User: What chemical problem does this site pose for an antibody?

Advisor: The target is a PIN domain-containing protein from the TACK group. The site combines a helical surface of leucine, isoleucine and tyrosine with neighbouring strands that carry both positive and negative charges, so an antibody Fv has to cover greasy side chains while satisfying polar groups close by. All structures and outcomes here are computed predictions, untested by experiment.

User: The target sequence is: MVEVHLDTDVLIDLIERKPLNEIISLMERYDFKISAVVFFEFMVGVYRTGRTYLKPLILNYIEVLPITREIADKSAEIEAELMKRGEPIDARNLMIASTAIVREAMLWTNNLKHFQRLKSYGLKLFNSRV

The starting Fv is: VH: DVQLQESGPSLVKPSQTLSLTCSVTGDSIKTHKWSWIRKFPGNRLEYMGFVAPYEENVYNPSLKSRISITRDTSKNQYYLDLNSVTTEDTATYYCANHRLSYWGQGTLVTVSA VL: DIVLTQSPATLSVTPGNSVSLSCRASQSIYFDLHWYQQKSHESPRLLIKYANILQSGIPSRFSGSGSGTDFTLSINSVETEDFGMYFCQQSYEEPRTFGGGTKLEIK

Computed backbone of the complex, before any changes:
Amino acid sequence: MVEVHLDTDVLIDLIERKPLNEIISLMERYDFKISAVVFFEFMVGVYRTGRTYLKPLILNYIEVLPITREIADKSAEIEAELMKRGEPIDARNLMIASTAIVREAMLWTNNLKHFQRLKSYGLKLFNSRV
Amino acid sequence: DVQLQESGPSLVKPSQTLSLTCSVTGDSIKTHKWSWIRKFPGNRLEYMGFVAPYEENVYNPSLKSRISITRDTSKNQYYLDLNSVTTEDTATYYCANHRLSYWGQGTLVTVSA
Amino acid sequence: DIVLTQSPATLSVTPGNSVSLSCRASQSIYFDLHWYQQKSHESPRLLIKYANILQSGIPSRFSGSGSGTDFTLSINSVETEDFGMYFCQQSYEEPRTFGGGTKLEIK
């Protein structure tokens, strides 16, 4: 089963725009994971809106991956190179991408302009057409 | 498809440790949570807990410190240890994935002198 | 712990008739309620996820409804293969818990 990491906007779109049965069907076809950064960003919205029932829904179907020393190191290496080119990237997006790079997984994102330039560092982007 | 199979002794003496193995095929256990459930005589089901790859295991408080769930990713197996058993621990034991959509066949463990 | 109370404990039905099985939670679990069937000498079989999502391979005569604290499993035109135990299960809060079960038997 293919490991696919969701960025925050995709996770929100799935939860808010798709019927639950379609989400479950996708989770039976792909091994979905999220970084701890994505979990943080998603849960801020959950707590602000009081929709705490979404926490067990996410945790029942998706593994939350830690930001390890290896992921932090990869992030720092990539950011340093991007800074030399005058093209720094938001740290949260970089850690999300680096989590996928270190795990050799694909990233599903709607924000291609921020992530496309990380392909040269090993990022693979998920084609959501099925 | 994922397949799970329980193995271990069918008879355990009171005060001993009940130890079971779940063998998983069709998927790696390395990156997912995995559960143990038991069914008592009289058809009462009890969720016992899960082993997790990235966070703390969660155990049913009713089992307190008697339960331990561990894993060996090189063998693609995970394990149940239940200490200090009594006749009230007689049950059919199931392993299952975290979503409880794939279950083993179950193994009856009788606790008797 | 969240207690799930299933009623009735036993339900006798003639094949061809329809039945409803009840599960009530001790606190709101929103829609985080799942239904299982277990026949003699078999493992539990997942029928319904999240109150009303019919699982692949489960006959369309099975359906689920409810939210919050009150949930129902419905079987339209019961067939002889449907007799056995039915359990509800919540995954809203750890520890996960099961209902006491409803035995569906031939009248």

With residues numbered sequentially along each chain, what happens with heavy-chain T31V and Y54W together?

Advisor: The pair is predicted to impair binding severely. In the starting design, heavy-chain T31 hydrogen-bonds to target K33, while heavy-chain Y54 lies against target E63, L65 and P66 and hydrogen-bonds to R103. The variant cannot be placed reliably on the target. Both hydroxyls are gone and tryptophan adds bulk, but neither replacement can be blamed separately.

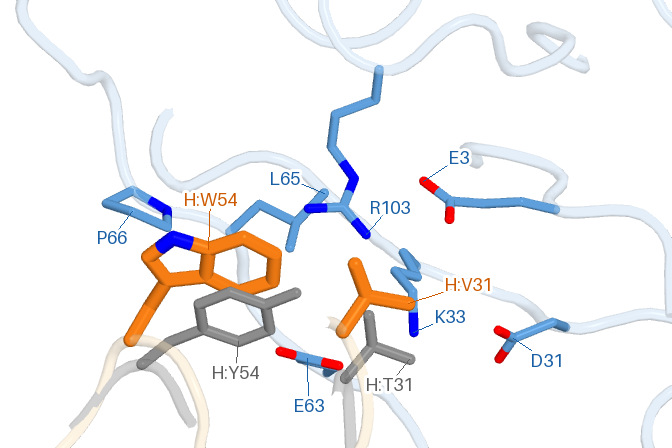
Heavy-chain T31V and Y54W near target K33, E63, L65, P66 and R103, with old side chains gray, new ones orange and target residues blue. Dashes in these pictures mark polar contacts in a single prediction; the text counts only contacts that most of the models share.

User: What about light-chain E93R?

Advisor: Predicted affinity is lower. Neither side chain keeps a contact with the target, although elsewhere heavy-chain H32 loses its hydrogen bond to target D31. The local contacts do not explain the cost of this charge reversal.

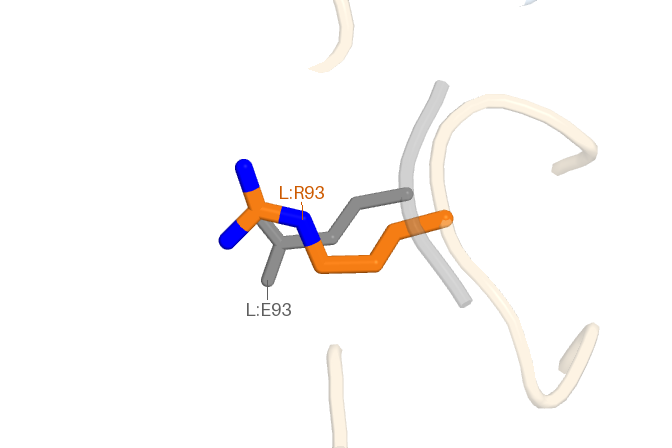
Light-chain E93R, with no target residue near enough to draw.

User: And light-chain Y30S?

Advisor: It brings a large predicted loss. The tyrosine rests against target Y53, and with serine the model finds no dependable arrangement of the complex. Serine keeps a hydroxyl, so the missing ring is the likely cause.

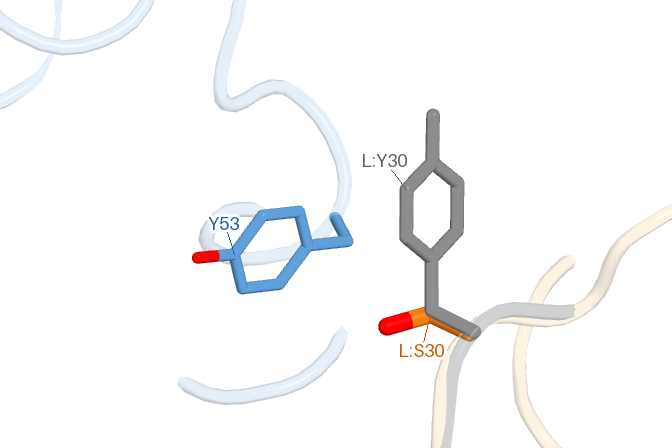
Light-chain Y30S beside target Y53, with the variant laid onto the earlier design's pose.

User: How does light-chain Q55N fare?

Advisor: It is predicted to improve binding and becomes the best design so far. The glutamine only grazes target E28, and the shorter asparagine has no lasting contact. Light-chain Y50 gains a hydrogen bond to target N60, while hydrogen bonds disappear between heavy-chain H32 and target D31, light-chain K49 and target Y61, and the light-chain S91 backbone and target N60. These shifts offer no clear reason for the gain.

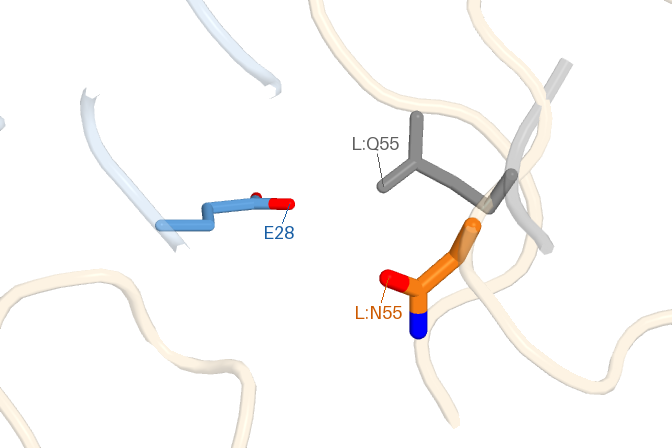
Light-chain Q55N near target E28.

User: Building on that, what does light-chain F31V do?

Advisor: It is predicted to be neutral, so phenylalanine stays. The ring lies against target L20 and Y53, whereas valine just brushes L20. The full aromatic contact seems dispensable.

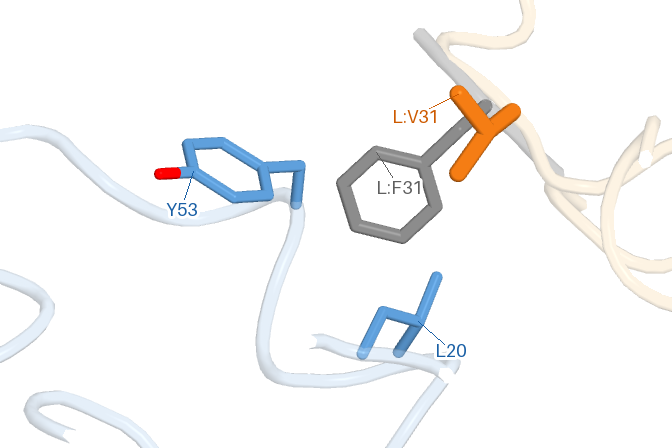
Light-chain F31V beside target L20 and Y53.

User: And F31A at the same light-chain position?

Advisor: This variant is less likely to bind, by the model. Alanine keeps no regular contact with target L20 or Y53, though heavy-chain K33 settles against target E63. Taken with valine, this suggests that the position needs some hydrophobic bulk beyond a methyl group.

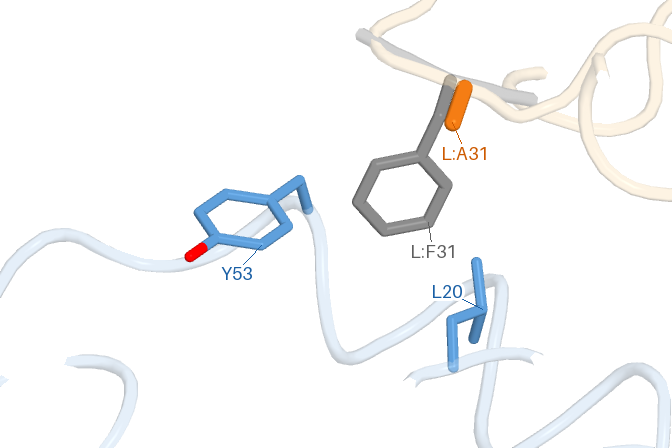
Light-chain F31A beside target L20 and Y53.

User: What comes of light-chain D32Y?

Advisor: It gives a predicted gain and is carried forward. The aspartate hardly reaches target P56. Tyrosine fits against target Y53, P56 and L57 and hydrogen-bonds to the backbone of Y53 and L57, while light-chain S91 gains a hydrogen bond to target N60. A ring with a polar tip probably suits this largely nonpolar helix better than a short, charged carboxylate.

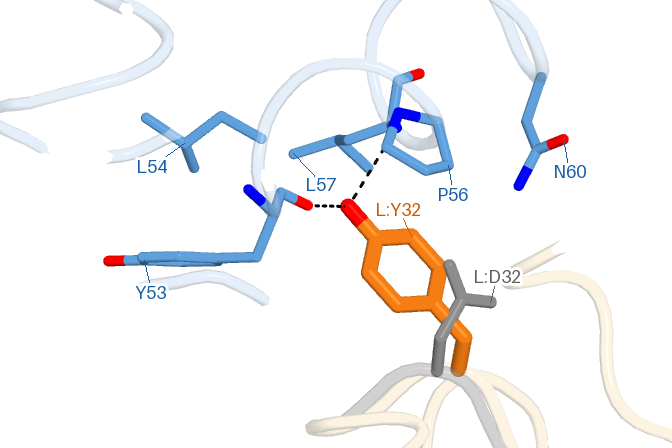
Light-chain D32Y among target Y53, L54, P56, L57 and N60.

User: What about heavy-chain Y54F?

Advisor: Predicted affinity is essentially unchanged, and tyrosine is retained. Phenylalanine covers the same target residues, E63, L65 and P66, but cannot hydrogen-bond to R103. That bond appears to contribute little.

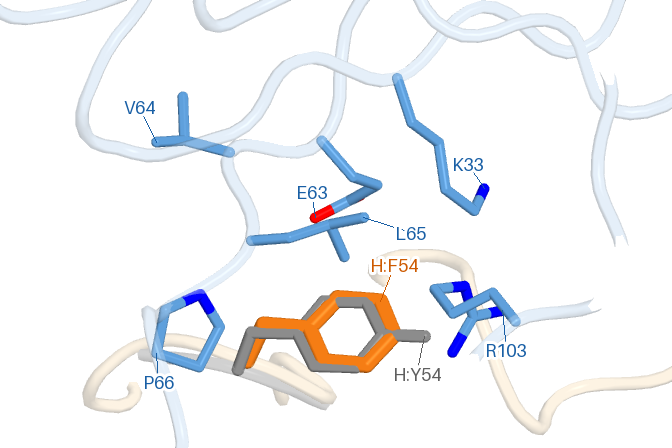
Heavy-chain Y54F near target E63, L65, P66 and R103.

User: How do light-chain Y30P and I53P fare together?

Advisor: They are predicted to be strongly deleterious. Light-chain P30 still meets target Y53. Light-chain I53 spans target L20, N21 and I24, but proline there reaches only N21, and heavy-chain K33 loses its salt bridge to target E63. Lost hydrophobic cover or proline's backbone constraints could be responsible, and the two replacements cannot be separated.

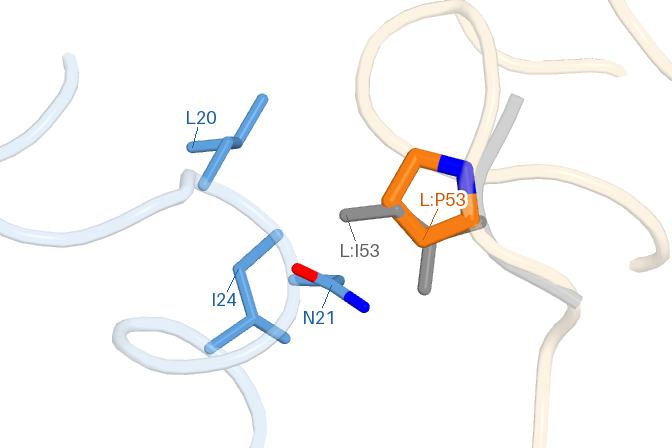
Light-chain I53P beside target L20, N21 and I24.

User: And light-chain Y30F?

Advisor: The predicted effect is neutral, leaving the best design so far as it is. Phenylalanine leans on target Y53 just as tyrosine does. Alongside the serine result, this points to the ring as the useful part.

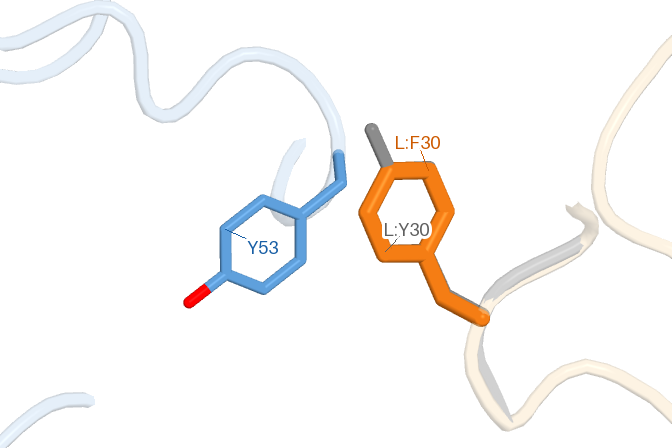
Light-chain Y30F beside target Y53.

User: What happens with heavy-chain Y54Q?

Advisor: It is predicted to impair binding. Glutamine touches target E63 and L65 and makes a backbone hydrogen bond to E63, but gives up P66 and R103. Heavy-chain K33 also loses its salt bridge and backbone hydrogen bond to target E63, and heavy-chain R99 its hydrogen bond to the target Y61 backbone. Since phenylalanine is tolerated, a six-membered ring may help hold this region in place.

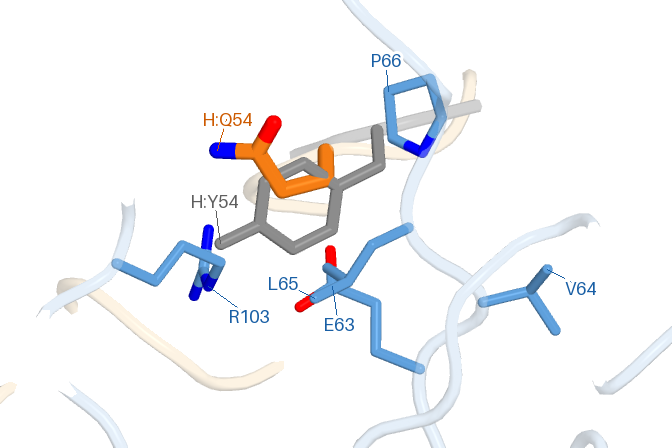
Heavy-chain Y54Q near target E63, L65, P66 and R103.

User: What about heavy-chain R99Q with light-chain Y50L?

Advisor: Predicted affinity is higher, and both replacements join the best design so far. Heavy-chain R99 hydrogen-bonds to the backbone of target M27 and Y61; glutamine bonds to the N60 backbone instead and still lies against Y61. At light-chain position 50, leucine keeps the tyrosine's contacts with target I24 and Y61 but drops L57 and the hydrogen bond to N60.

Elsewhere, heavy-chain T31 nestles against target K33, and hydrogen bonds return between heavy-chain H32 and target D31 and between the light-chain S91 backbone and target N60. Smaller side chains may let the surfaces settle together, but the credit belongs to the pair.

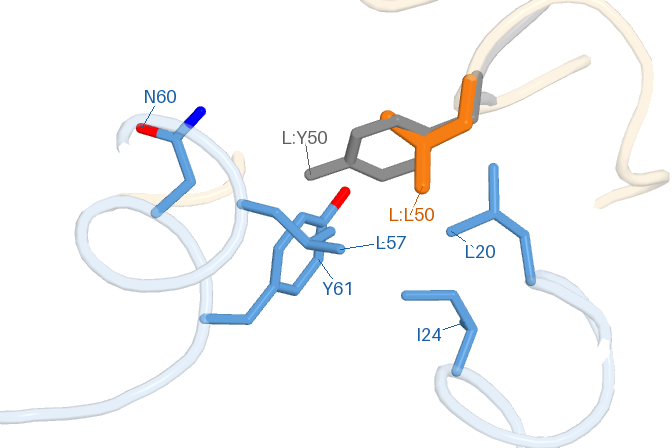
Light-chain Y50L among target L20, I24, L57, N60 and Y61.

User: What does light-chain Y92I do?

Advisor: It makes little predicted difference and is not kept. Tyrosine covers target Y53 and P56, while isoleucine only skims P56. Light-chain Y32 picks up contact with target Y53, which may compensate.

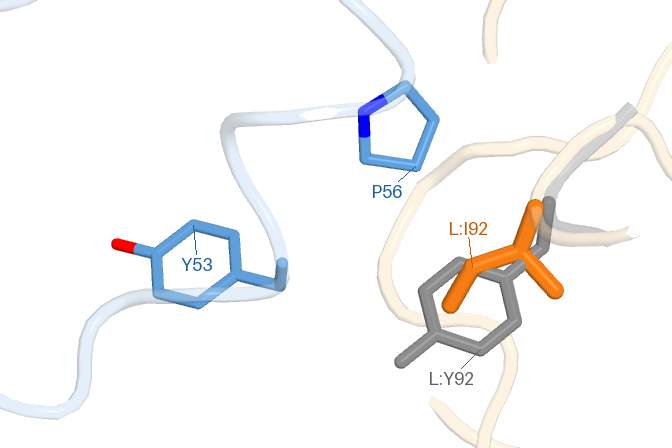
Light-chain Y92I beside target Y53 and P56.

User: And light-chain I53V?

Advisor: This is predicted to be neutral, so isoleucine remains. Valine reaches the same target residues, L20, N21 and I24, and light-chain Y32 again gains contact with target Y53. The shorter branched side chain seems sufficient.

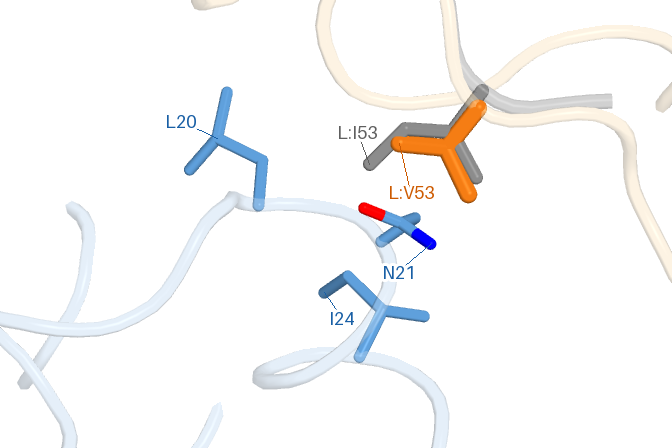
Light-chain I53V beside target L20, N21 and I24.

User: How about light-chain Y32V with I53F?

Advisor: The variant is much less likely to bind, by the model. Light-chain V32 only grazes target N60, losing the tyrosine's backbone hydrogen bonds and its cover of P56 and L57. Light-chain F53 still meets target L20, N21 and I24. Light-chain F31 and L50 move onto target L57 and off L20 and I24 respectively, and heavy-chain H32 loses its bond to target D31. Removing the tyrosine is a plausible cause, given the earlier D32Y result, but the bulkier phenylalanine may contribute.

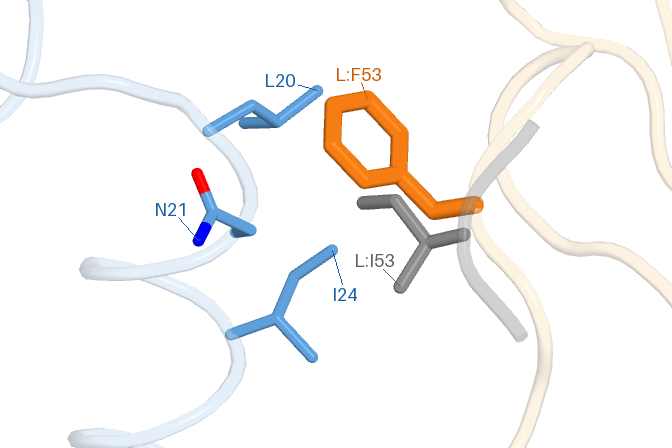
Light-chain I53F beside target L20, N21 and I24.

User: And light-chain L50R?

Advisor: The predicted loss is large. Leucine sits against target I24 and Y61, whereas arginine leaves I24, touches L20 and Y61, and hydrogen-bonds to Y61. Light-chain K49 loses a salt bridge to target E28, light-chain F31 leaves target L20, and light-chain I53 leaves target N21. Tyrosine and leucine are both accommodated here, so a positive charge on this hydrophobic patch, next to light-chain K49, is probably the difficulty.

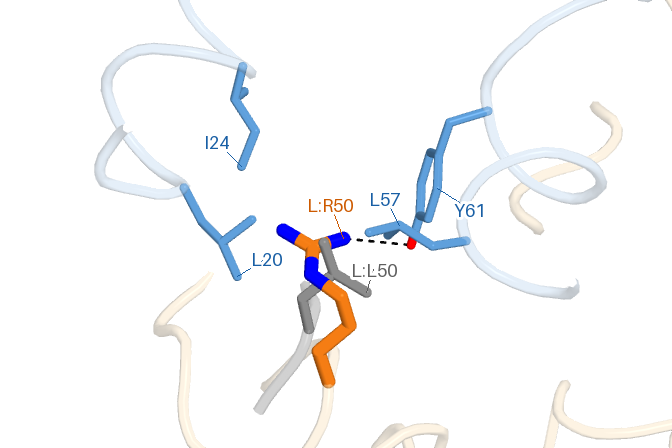
Light-chain L50R among target L20, I24, L57 and Y61.

User: Which design is best overall?

Advisor: The one carrying light-chain Q55N, D32Y and Y50L with heavy-chain R99Q. Its predicted affinity is much higher than the starting design's, and its interface is modelled with confidence.

Its sequence is: VH: DVQLQESGPSLVKPSQTLSLTCSVTGDSIKTHKWSWIRKFPGNRLEYMGFVAPYEENVYNPSLKSRISITRDTSKNQYYLDLNSVTTEDTATYYCANHQLSYWGQGTLVTVSA VL: DIVLTQSPATLSVTPGNSVSLSCRASQSIYFYLHWYQQKSHESPRLLIKLANILNSGIPSRFSGSGSGTDFTLSINSVETEDFGMYFCQQSYEEPRTFGGGTKLEIK

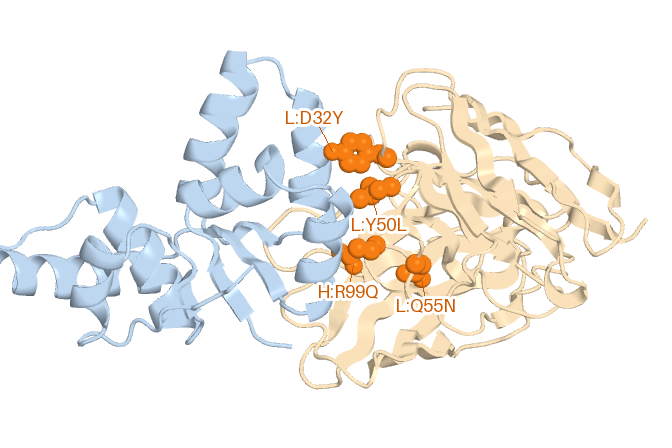
The final complex, with the target pale blue, the binder pale orange and side chains that differ from the start as orange spheres.

User: What does this target want from a binder?

Advisor: The predictions favor hydrophobic cover of the helices: an aromatic ring at light-chain 30 against target Y53, and tyrosine at light-chain 32, lying over target P56 and L57 while bonding to the backbone. Around target L20 and I24, they favor nonpolar side chains, with phenylalanine or valine at light-chain 31, isoleucine or valine at 53, and leucine at 50, the last supported alongside heavy-chain Q99. Light-chain 92 accepts tyrosine or isoleucine, and asparagine is preferred at 55 for unclear reasons.

On the strand side, they favor tyrosine or phenylalanine at heavy-chain 54, over target L65 and P66. The best model also pairs heavy-chain K33 with target E63 and light-chain K49 with target E28, and has light-chain S91 and heavy-chain Q99 hydrogen-bonding to target N60, though none of these is probed alone.

The predictions disfavor arginine at light-chain 50 or 93, serine at 30, alanine at 31 and glutamine at heavy-chain 54. They also disfavor, as pairs, heavy-chain T31V with Y54W, light-chain Y30P with I53P, and light-chain Y32V with I53F.